# Nanobody edits at the surface of a phospholipid transport protein

The target was the phospholipid transport system transporter-binding protein of Nitrosomonas halophila.

Target sequence: MTDGLENSVSVADDQLIVDGPILFENVMRVMQAGVVRIGGRRLEVDFTHVTEVDSSAVSMLLEWLRTAQAKGCQLRLVNLPENLRSLIKLYDVVDLLPLDDRNPS

Starting nanobody, numbered sequentially along the chain: QVQLVETGGGLVQPGGSLKLSCAASGSISSLLYMGWYRQAPGKQRELVATMLRDGPMFSEDSVKGRFTISRDNAKNTVYLQMNSLKPEDTAVYYCNALRGGRGLYDYWGQGTQVTVSS

Predicted structure:
Amino acid sequence: MTDGLENSVSVADDQLIVDGPILFENVMRVMQAGVVRIGGRRLEVDFTHVTEVDSSAVSMLLEWLRTAQAKGCQLRLVNLPENLRSLIKLYDVVDLLPLDDRNPS
Amino acid sequence: QVQLVETGGGLVQPGGSLKLSCAASGSISSLLYMGWYRQAPGKQRELVATMLRDGPMFSEDSVKGRFTISRDNAKNTVYLQMNSLKPEDTAVYYCNALRGGRGLYDYWGQGTQVTVSS
Repeated sequence: MTDGLENSVSVADDQLIVDGPILFENVMRVMQAGVVRIGGRRLEVDFTHVTEVDSSAVSMLLEWLRTAQAKGCQLRLVNLPENLRSLIKLYDVVDLLPLDDRNPS
Repeated sequence: QVQLVETGGGLVQPGGSLKLSCAASGSISSLLYMGWYRQAPGKQRELVATMLRDGPMFSEDSVKGRFTISRDNAKNTVYLQMNSLKPEDTAVYYCNALRGGRGLYDYWGQGTQVTVSS
């Protein structure tokens, strides 16, 4: 039995739901949980329940993006909290990250 | 193009220390972060530590408190200080860099062997 549910990531076929804070103390666990899920055709990561972030969350997003590119996985990031969007802008990576739904159909 | 050259690996006794270096050269003006991964025999490559440009360090739980990543931006070099080494740390250690721009580009060094054995 895994402890992957605490501060946690919930999984479905092509969805990853992130709960609680993403701070430098726990970001490695959240990052690794996402990396193991990036392997199918696509993955949607839902940030609706994220409570708090710091700049380590940007490192996590970049690791997920590189993994998705390497595996040909279409990554989508949805419902990002406002402070995470501000950090993404601060590090000048807005144009690299898949922040909007780009599926026209 | 980015080239990464790792140095500093070797044989060390349990409890010992090593410092790995990774020098980046080439088209390095837009590097986003650099990090260290390792691959032990028969295992998949795993993240050890990573660092955003001017950002905080992150490391895997099994090395937390023992390994420290640092960066010399003037030399475009990232270091991994490894203390209190254990036989479980035996692996090939790879430097990685991520470059931004019109796309995301991923670069890997050729690796340096670290062996922890009595």

All structures and effects on binding reported here came from computation, not from experiment.

## The surface around target Glu63 and Arg66

Tyr33→Gln + Gly101→Ser came out ahead of the starting nanobody in the prediction and became the working design. In CDR1, Tyr33 had rested against target Leu62 and hydrogen-bonded to target Glu63, whereas Gln33 bonded to target Ser59. CDR3 position 101 only grazed target Leu96 with either residue, and binder Asn96 lost its hydrogen bond to target Arg66. These contacts did not readily explain the gain.

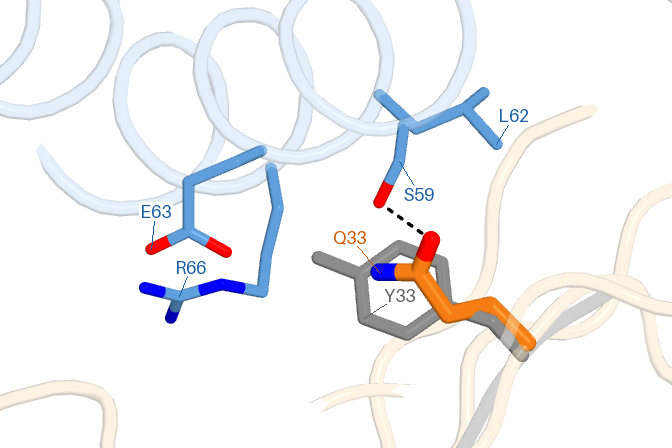
Tyr33→Gln, with the old side chain in gray, the new one in orange, and target Ser59, Leu62, Glu63 and Arg66 in blue. In every panel, a dashed line is a polar contact in that particular model; only those that persist from model to model count as bonds in the text.

Asn96→Gln + Asp106→Gln, both in CDR3, produced a large predicted loss and was discarded. Binder Asn96 had been in marginal contact with target Arg66, while Asp106 had lain against that arginine and formed a salt bridge. The variant could not be placed reliably on the target. Removal of the negative charge was a plausible cause.

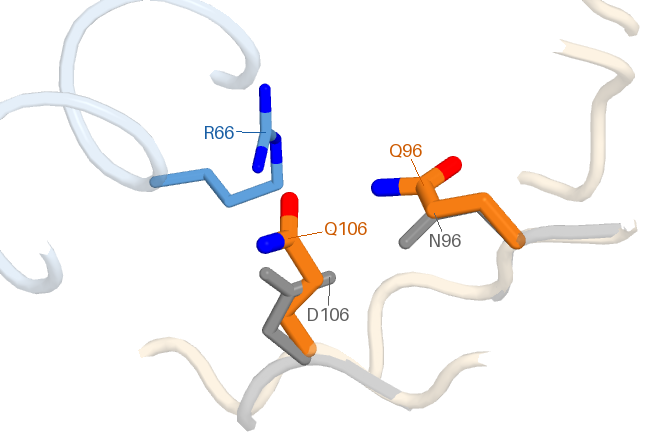
Asn96→Gln + Asp106→Gln near target Arg66, with the variant laid onto the earlier pose.

With Gln33→Arg + Gly55→Val, the modelled interface improved, and both edits entered the working design. Arg33 hydrogen-bonded to the side chain and backbone of target Ser59 and formed a salt bridge with target Glu63, which may have outweighed repulsion from nearby target Arg66. In CDR2, Val55 met target Ser55 and Tyr91, where glycine had only brushed the tyrosine. Binder Met57 gained contact with target Ser59, while binder Leu32 and Phe58 each gave up some packing.

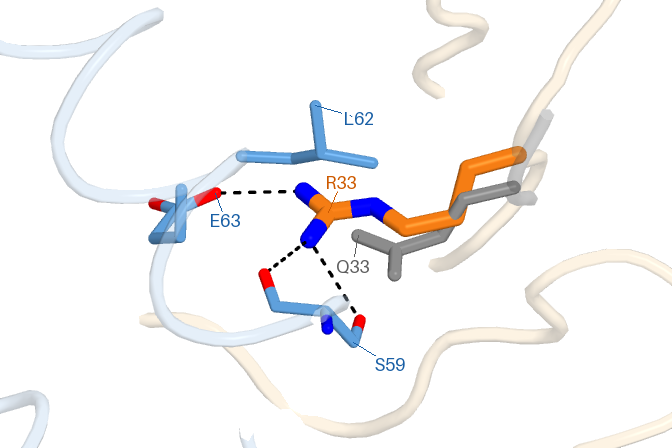
Gln33→Arg beside target Ser59, Leu62 and Glu63.

## The CDR2 and CDR3 contacts

Arg53→Asn + Leu104→Ile was expected to hurt binding and was not kept. In CDR2, Arg53 had lain against target Tyr91 and hydrogen-bonded to its backbone, but the shorter asparagine scarcely reached it. In CDR3, Ile104 preserved leucine's contact with target Leu65 and its backbone hydrogen bond to target Gln69, yet lost target Arg66. Either loss could have been responsible.

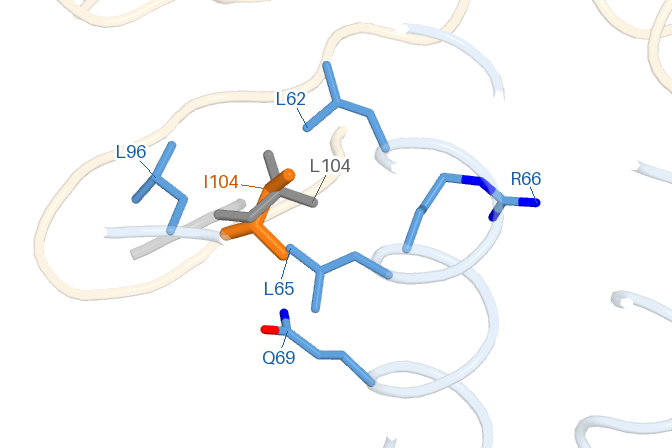
Leu104→Ile among target Leu62, Leu65, Arg66, Gln69 and Leu96.

The CDR3 pair Leu98→Phe + Leu104→Val fell behind in the prediction, leaving the working design unchanged. Both leucines had touched target Arg66. Phe98 lay on target Leu62 instead, which binder Arg33 now also reached. Val104 held no lasting contact with the target, suggesting that it was too short to replace leucine.

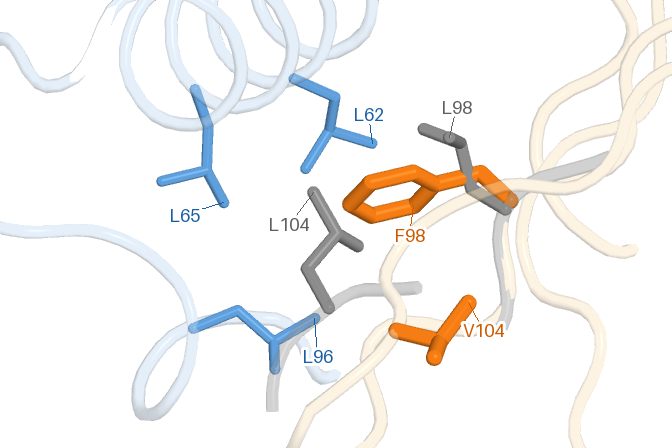
Leu98→Phe + Leu104→Val near target Leu62, Leu65 and Leu96, with the old binder laid onto the new pose.

Phe58→Ile + Gly100→Tyr + Asp106→Gly was predicted to destabilize the complex severely and was dropped. Phe58 in CDR2 had contacted target Phe24, and Gly100 in CDR3 had skimmed target Leu96. No dependable binding geometry emerged for the variant. It again lacked the Asp106 salt bridge to target Arg66, although the other edits may also have contributed.

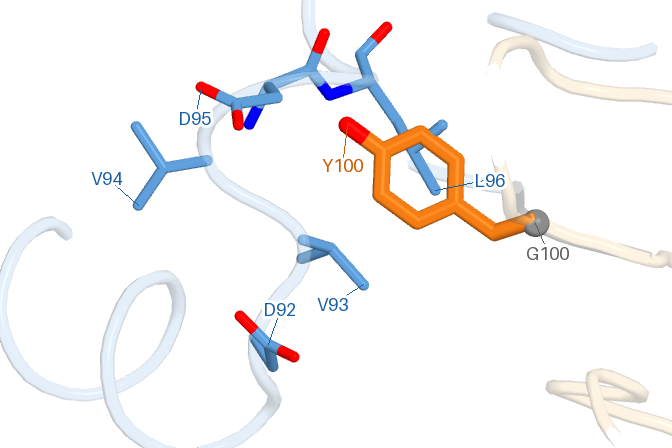
Gly100→Tyr near target Asp92, Val93, Asp95 and Leu96, with the variant laid onto the earlier pose.

For Arg33→Leu + Asp54→Gly + Met57→Leu, the modelled interface deteriorated sharply, and the edits were set aside. Leu33 touched target Leu62 but could not reproduce arginine's polar bonds to target Ser59 and Glu63. In CDR2, position 54 remained unengaged, while Leu57 kept target Ser59 and exchanged target Val27, Met28 and Met60 for Phe24 and Ser56. Binder Asn96 regained its hydrogen bond to target Arg66, which apparently did not compensate.

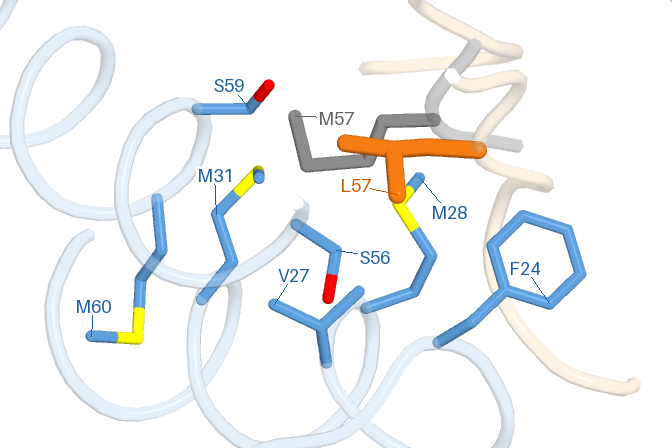
Met57→Leu among target Phe24, Val27, Met28, Ser56, Ser59 and Met60.

Phe58→Pro alone gave a large predicted gain and was carried forward. At this CDR2 position, proline retained phenylalanine's contact with target Phe24 and added target Val27. Binder Leu32 also recovered its contact with target Leu62. The compact ring may have fitted this hydrophobic patch better, or its restricted backbone may have held the loop in a favorable shape.

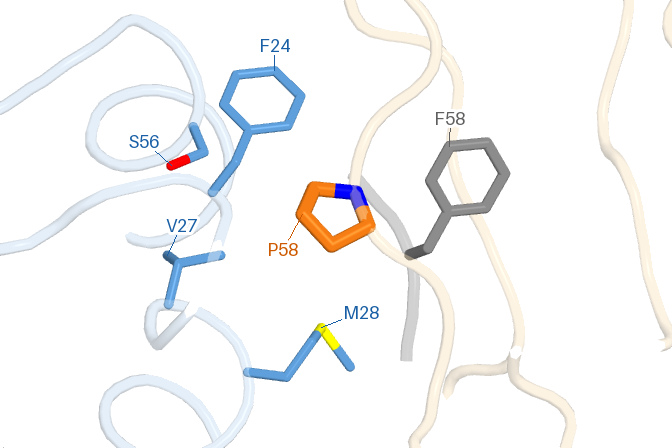
Phe58→Pro beside target Phe24, Val27, Met28 and Ser56.

Leu104→Glu was expected to hurt and was rejected. Despite the nearby positive charge of target Arg66, glutamate found no stable partner in CDR3's contact area, and leucine's interactions with target Leu65, Arg66 and Gln69 disappeared. Smaller contacts shifted elsewhere, including loss of the bond from binder Arg33 to the target Ser59 backbone. The site seemed to need leucine's nonpolar surface and shape more than a complementary charge.

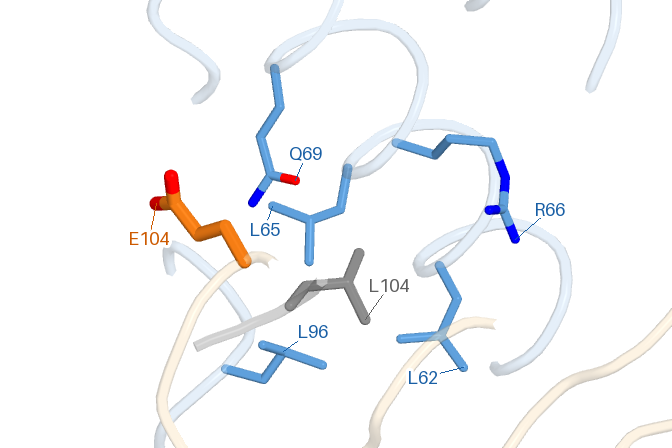
Leu104→Glu near target Leu62, Leu65, Arg66, Gln69 and Leu96.

## The surface around target Ser59 and Tyr91

Thr50→Val + Ser59→Thr left the prediction essentially level, so the working design stood. Before and after these CDR2 edits, binder position 50 only brushed target Ser59, and binder position 59 only brushed target Met28. Binder Leu52 lost contact with target Ser59. Such conservative changes at lightly engaged positions probably had little to alter.

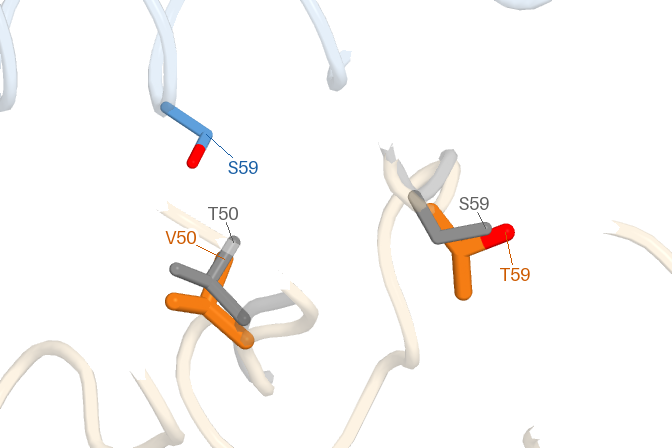
Thr50→Val + Ser59→Thr in the binder, shown with target Ser59.

Arg33→Gln came out behind in the prediction, and arginine was retained. Glutamine still hydrogen-bonded to target Ser59, but lost the bond to its backbone along with the packing and salt bridge at target Glu63. Binder Leu47 and Leu52 also lost contacts, while Pro58 gained target Ser56. This single CDR1 edit suggested that arginine's reach and charge were worth more than relief from its proximity to target Arg66.

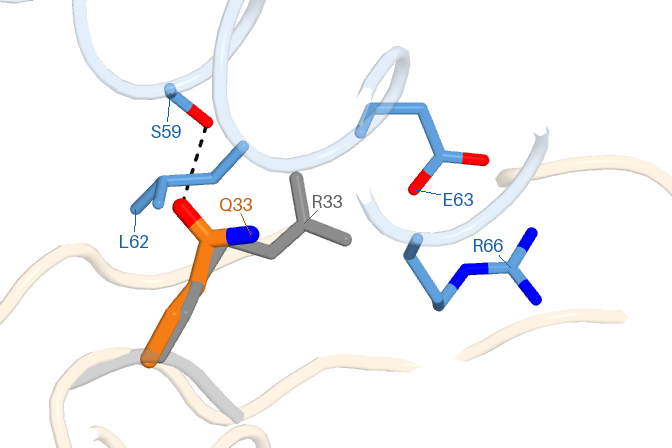
Arg33→Gln among target Ser59, Leu62, Glu63 and Arg66.

A large predicted loss followed Leu32→Phe + Leu52→Tyr + Ser59→Phe, and none was adopted. In CDR1, Phe32 added target Leu96 to leucine's contacts with target Leu62 and Val93. In CDR2, Tyr52 kept target Tyr91 and bonded to its backbone, but traded target Val58 and Ser59 for Leu62. Binder position 59 remained peripheral. Binder Arg33 lost its hydrogen bonds to target Ser59 and its packing against target Glu63, so the bulkier rings may have disturbed the central fit.

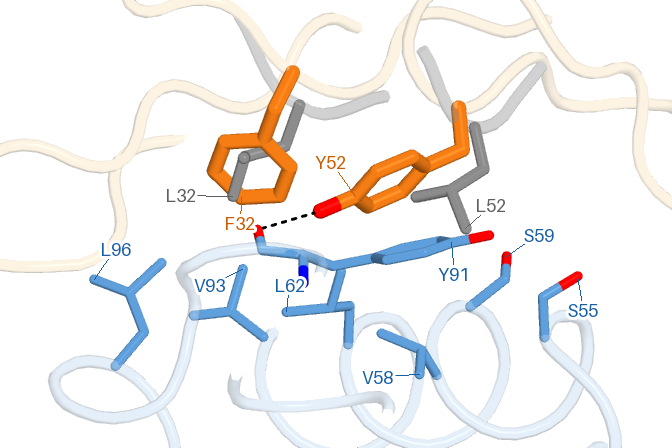
Leu32→Phe + Leu52→Tyr among target Val58, Ser59, Leu62, Tyr91, Val93 and Leu96.

## CDR3 and the surface from target Arg66 to Leu96

Asp106→Ser was predicted to destabilize the complex greatly and was discarded. The short, neutral serine could not replace aspartate's salt bridge to target Arg66, and the binder's position became uncertain. The edit isolated a change at position 106 as sufficient for a large loss. Together with the glutamine and glycine variants, it suggested that the negative charge anchored CDR3.

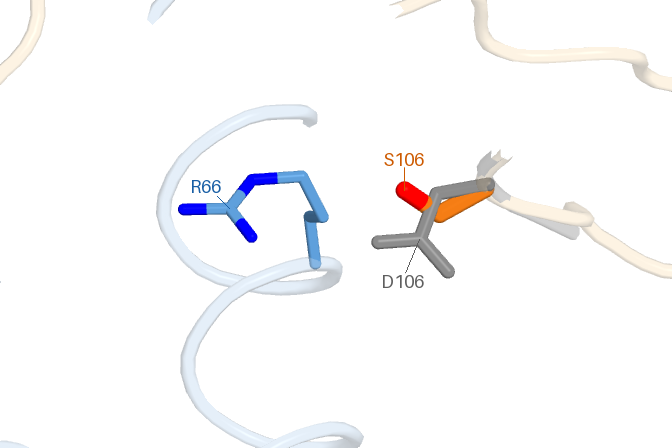
Asp106→Ser near target Arg66, with the variant laid onto the earlier pose.

Val55→Leu + Leu98→Asn + Leu104→Ser came out far behind in the prediction and was not retained. Val55 in CDR2 had by then no persistent target contact, and leucine only grazed target Ser55 and Tyr91. In CDR3, Asn98 replaced packing against target Arg66 with glancing contacts, and Ser104 disengaged from target Leu65, Arg66 and Gln69. Other contacts rearranged, with binder Tyr105 reaching target Leu96. Stripping nonpolar surface from CDR3 was the likeliest explanation.

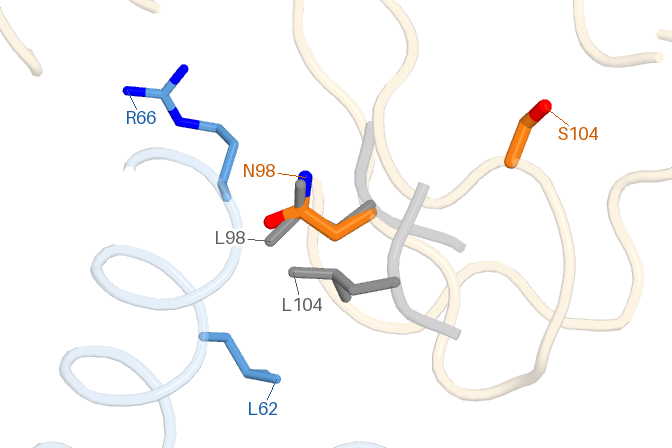
Leu98→Asn + Leu104→Ser near target Leu62 and Arg66, with the old binder laid onto the new pose.

Leu31→Phe + Ser101→Val + Gly103→Thr was expected to help, and the working design took all three. Position 31 in CDR1 stayed unengaged, and position 103 in CDR3 still only skimmed target Leu96. Val101, however, formed a backbone-to-backbone hydrogen bond with that leucine, which serine had merely grazed. Binder Leu104 also reached target Leu96, while Arg33 gained target Leu62 and Leu52 gained target Ser55. The β-branched residues may have steadied CDR3, but no edit could be credited individually.

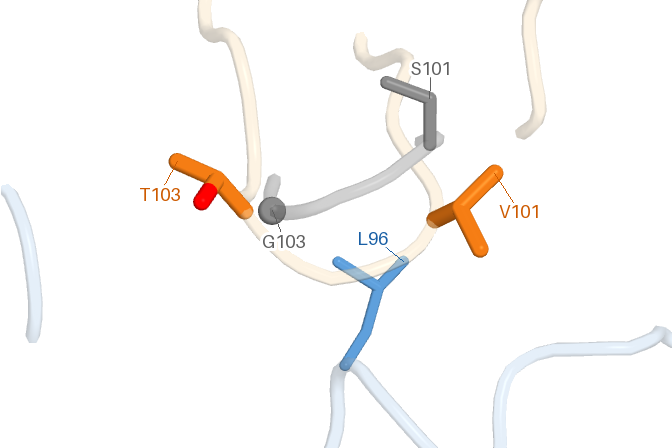
Ser101→Val + Gly103→Thr beside target Leu96.

The modelled interface deteriorated greatly with Arg33→Gly + Arg102→Asn, which was rejected. Glycine removed the CDR1 side chain that had engaged target Ser59, Leu62 and Glu63, whereas Arg102 in CDR3 had been only loosely associated with target Asp95 and Leu96. The variant yielded no trustworthy placement. Loss of Arg33 was the more plausible cause.

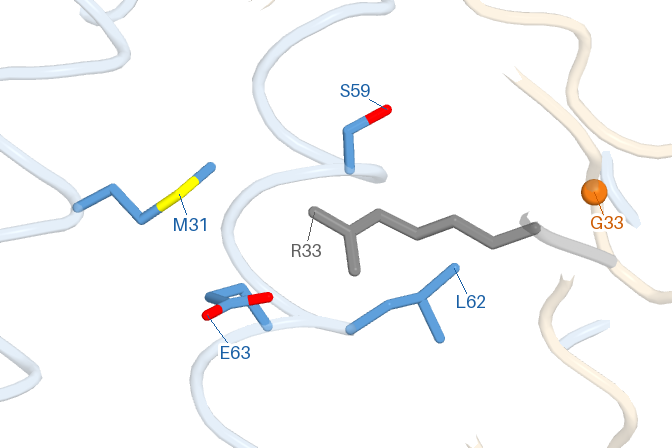
Arg33→Gly among target Met31, Ser59, Leu62 and Glu63.

Ser59→Glu + Thr103→Ser made no appreciable predicted difference and was not carried forward. Binder position 59 in CDR2 stayed at the fringe of target Met28, and position 103 in CDR3 at the fringe of target Leu96. Their slight involvement probably explained the tolerance of an added charge and a smaller side chain.

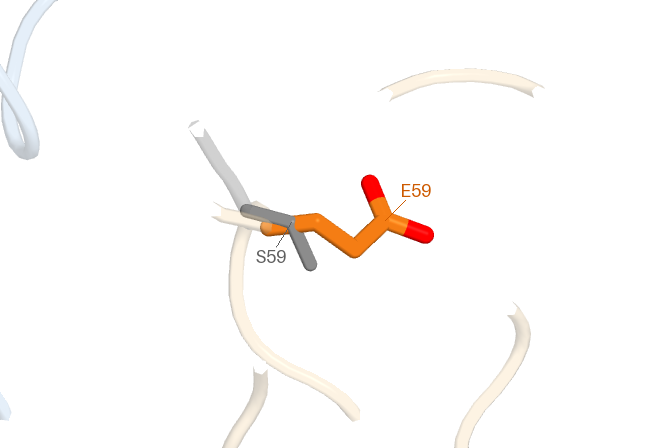
Ser59→Glu in the binder, with no target residue close enough to be drawn.

## What the predictions favored

The best design combined Leu31→Phe + Tyr33→Arg + Gly55→Val + Phe58→Pro + Gly101→Val + Gly103→Thr. It came out far ahead of the starting nanobody in the prediction, with a confidently modelled interface.

Final sequence: QVQLVETGGGLVQPGGSLKLSCAASGSISSFLRMGWYRQAPGKQRELVATMLRDVPMPSEDSVKGRFTISRDNAKNTVYLQMNSLKPEDTAVYYCNALRGVRTLYDYWGQGTQVTVSS

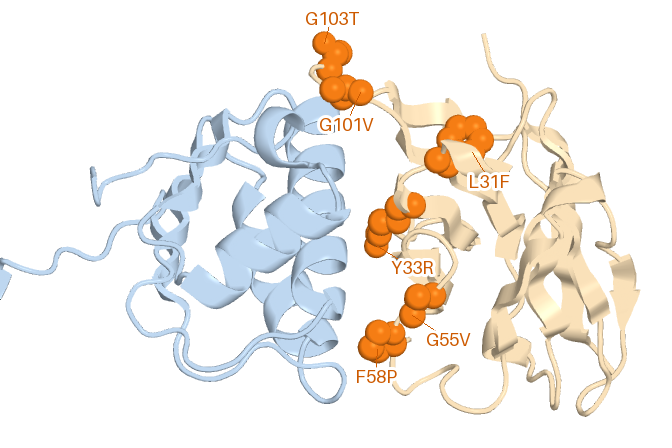
The final complex, with the target in pale blue, the binder in pale orange and side chains that differ from the start as orange spheres.

The predictions favored complementary charges at the center of the site: arginine at binder position 33 for target Glu63 and Ser59, and aspartate at position 106 beside target Arg66. In the final model, Asp106 lay against that arginine without a distinct salt bridge, and framework Tyr37 hydrogen-bonded to both charged target residues.

Around this center, the predictions favored nonpolar side chains of modest size. Pro58 suited target Phe24 and Val27, and Leu104 suited target Leu65, Arg66 and Leu96. With support only from combined edits, they also favored keeping Leu32 against target Val93, Leu52 and Arg53 against target Tyr91, Met57 against target Ser59 and Leu98 against target Arg66, and placing Val101 where its backbone met target Leu96.

The changes to avoid were neutralizing position 33 or 106, replacing Leu104 with a polar or β-branched residue, and introducing aromatic rings together at positions 32, 52 and 59. Binder positions 50, 59 and 103 tolerated small or polar substitutions without a predicted benefit.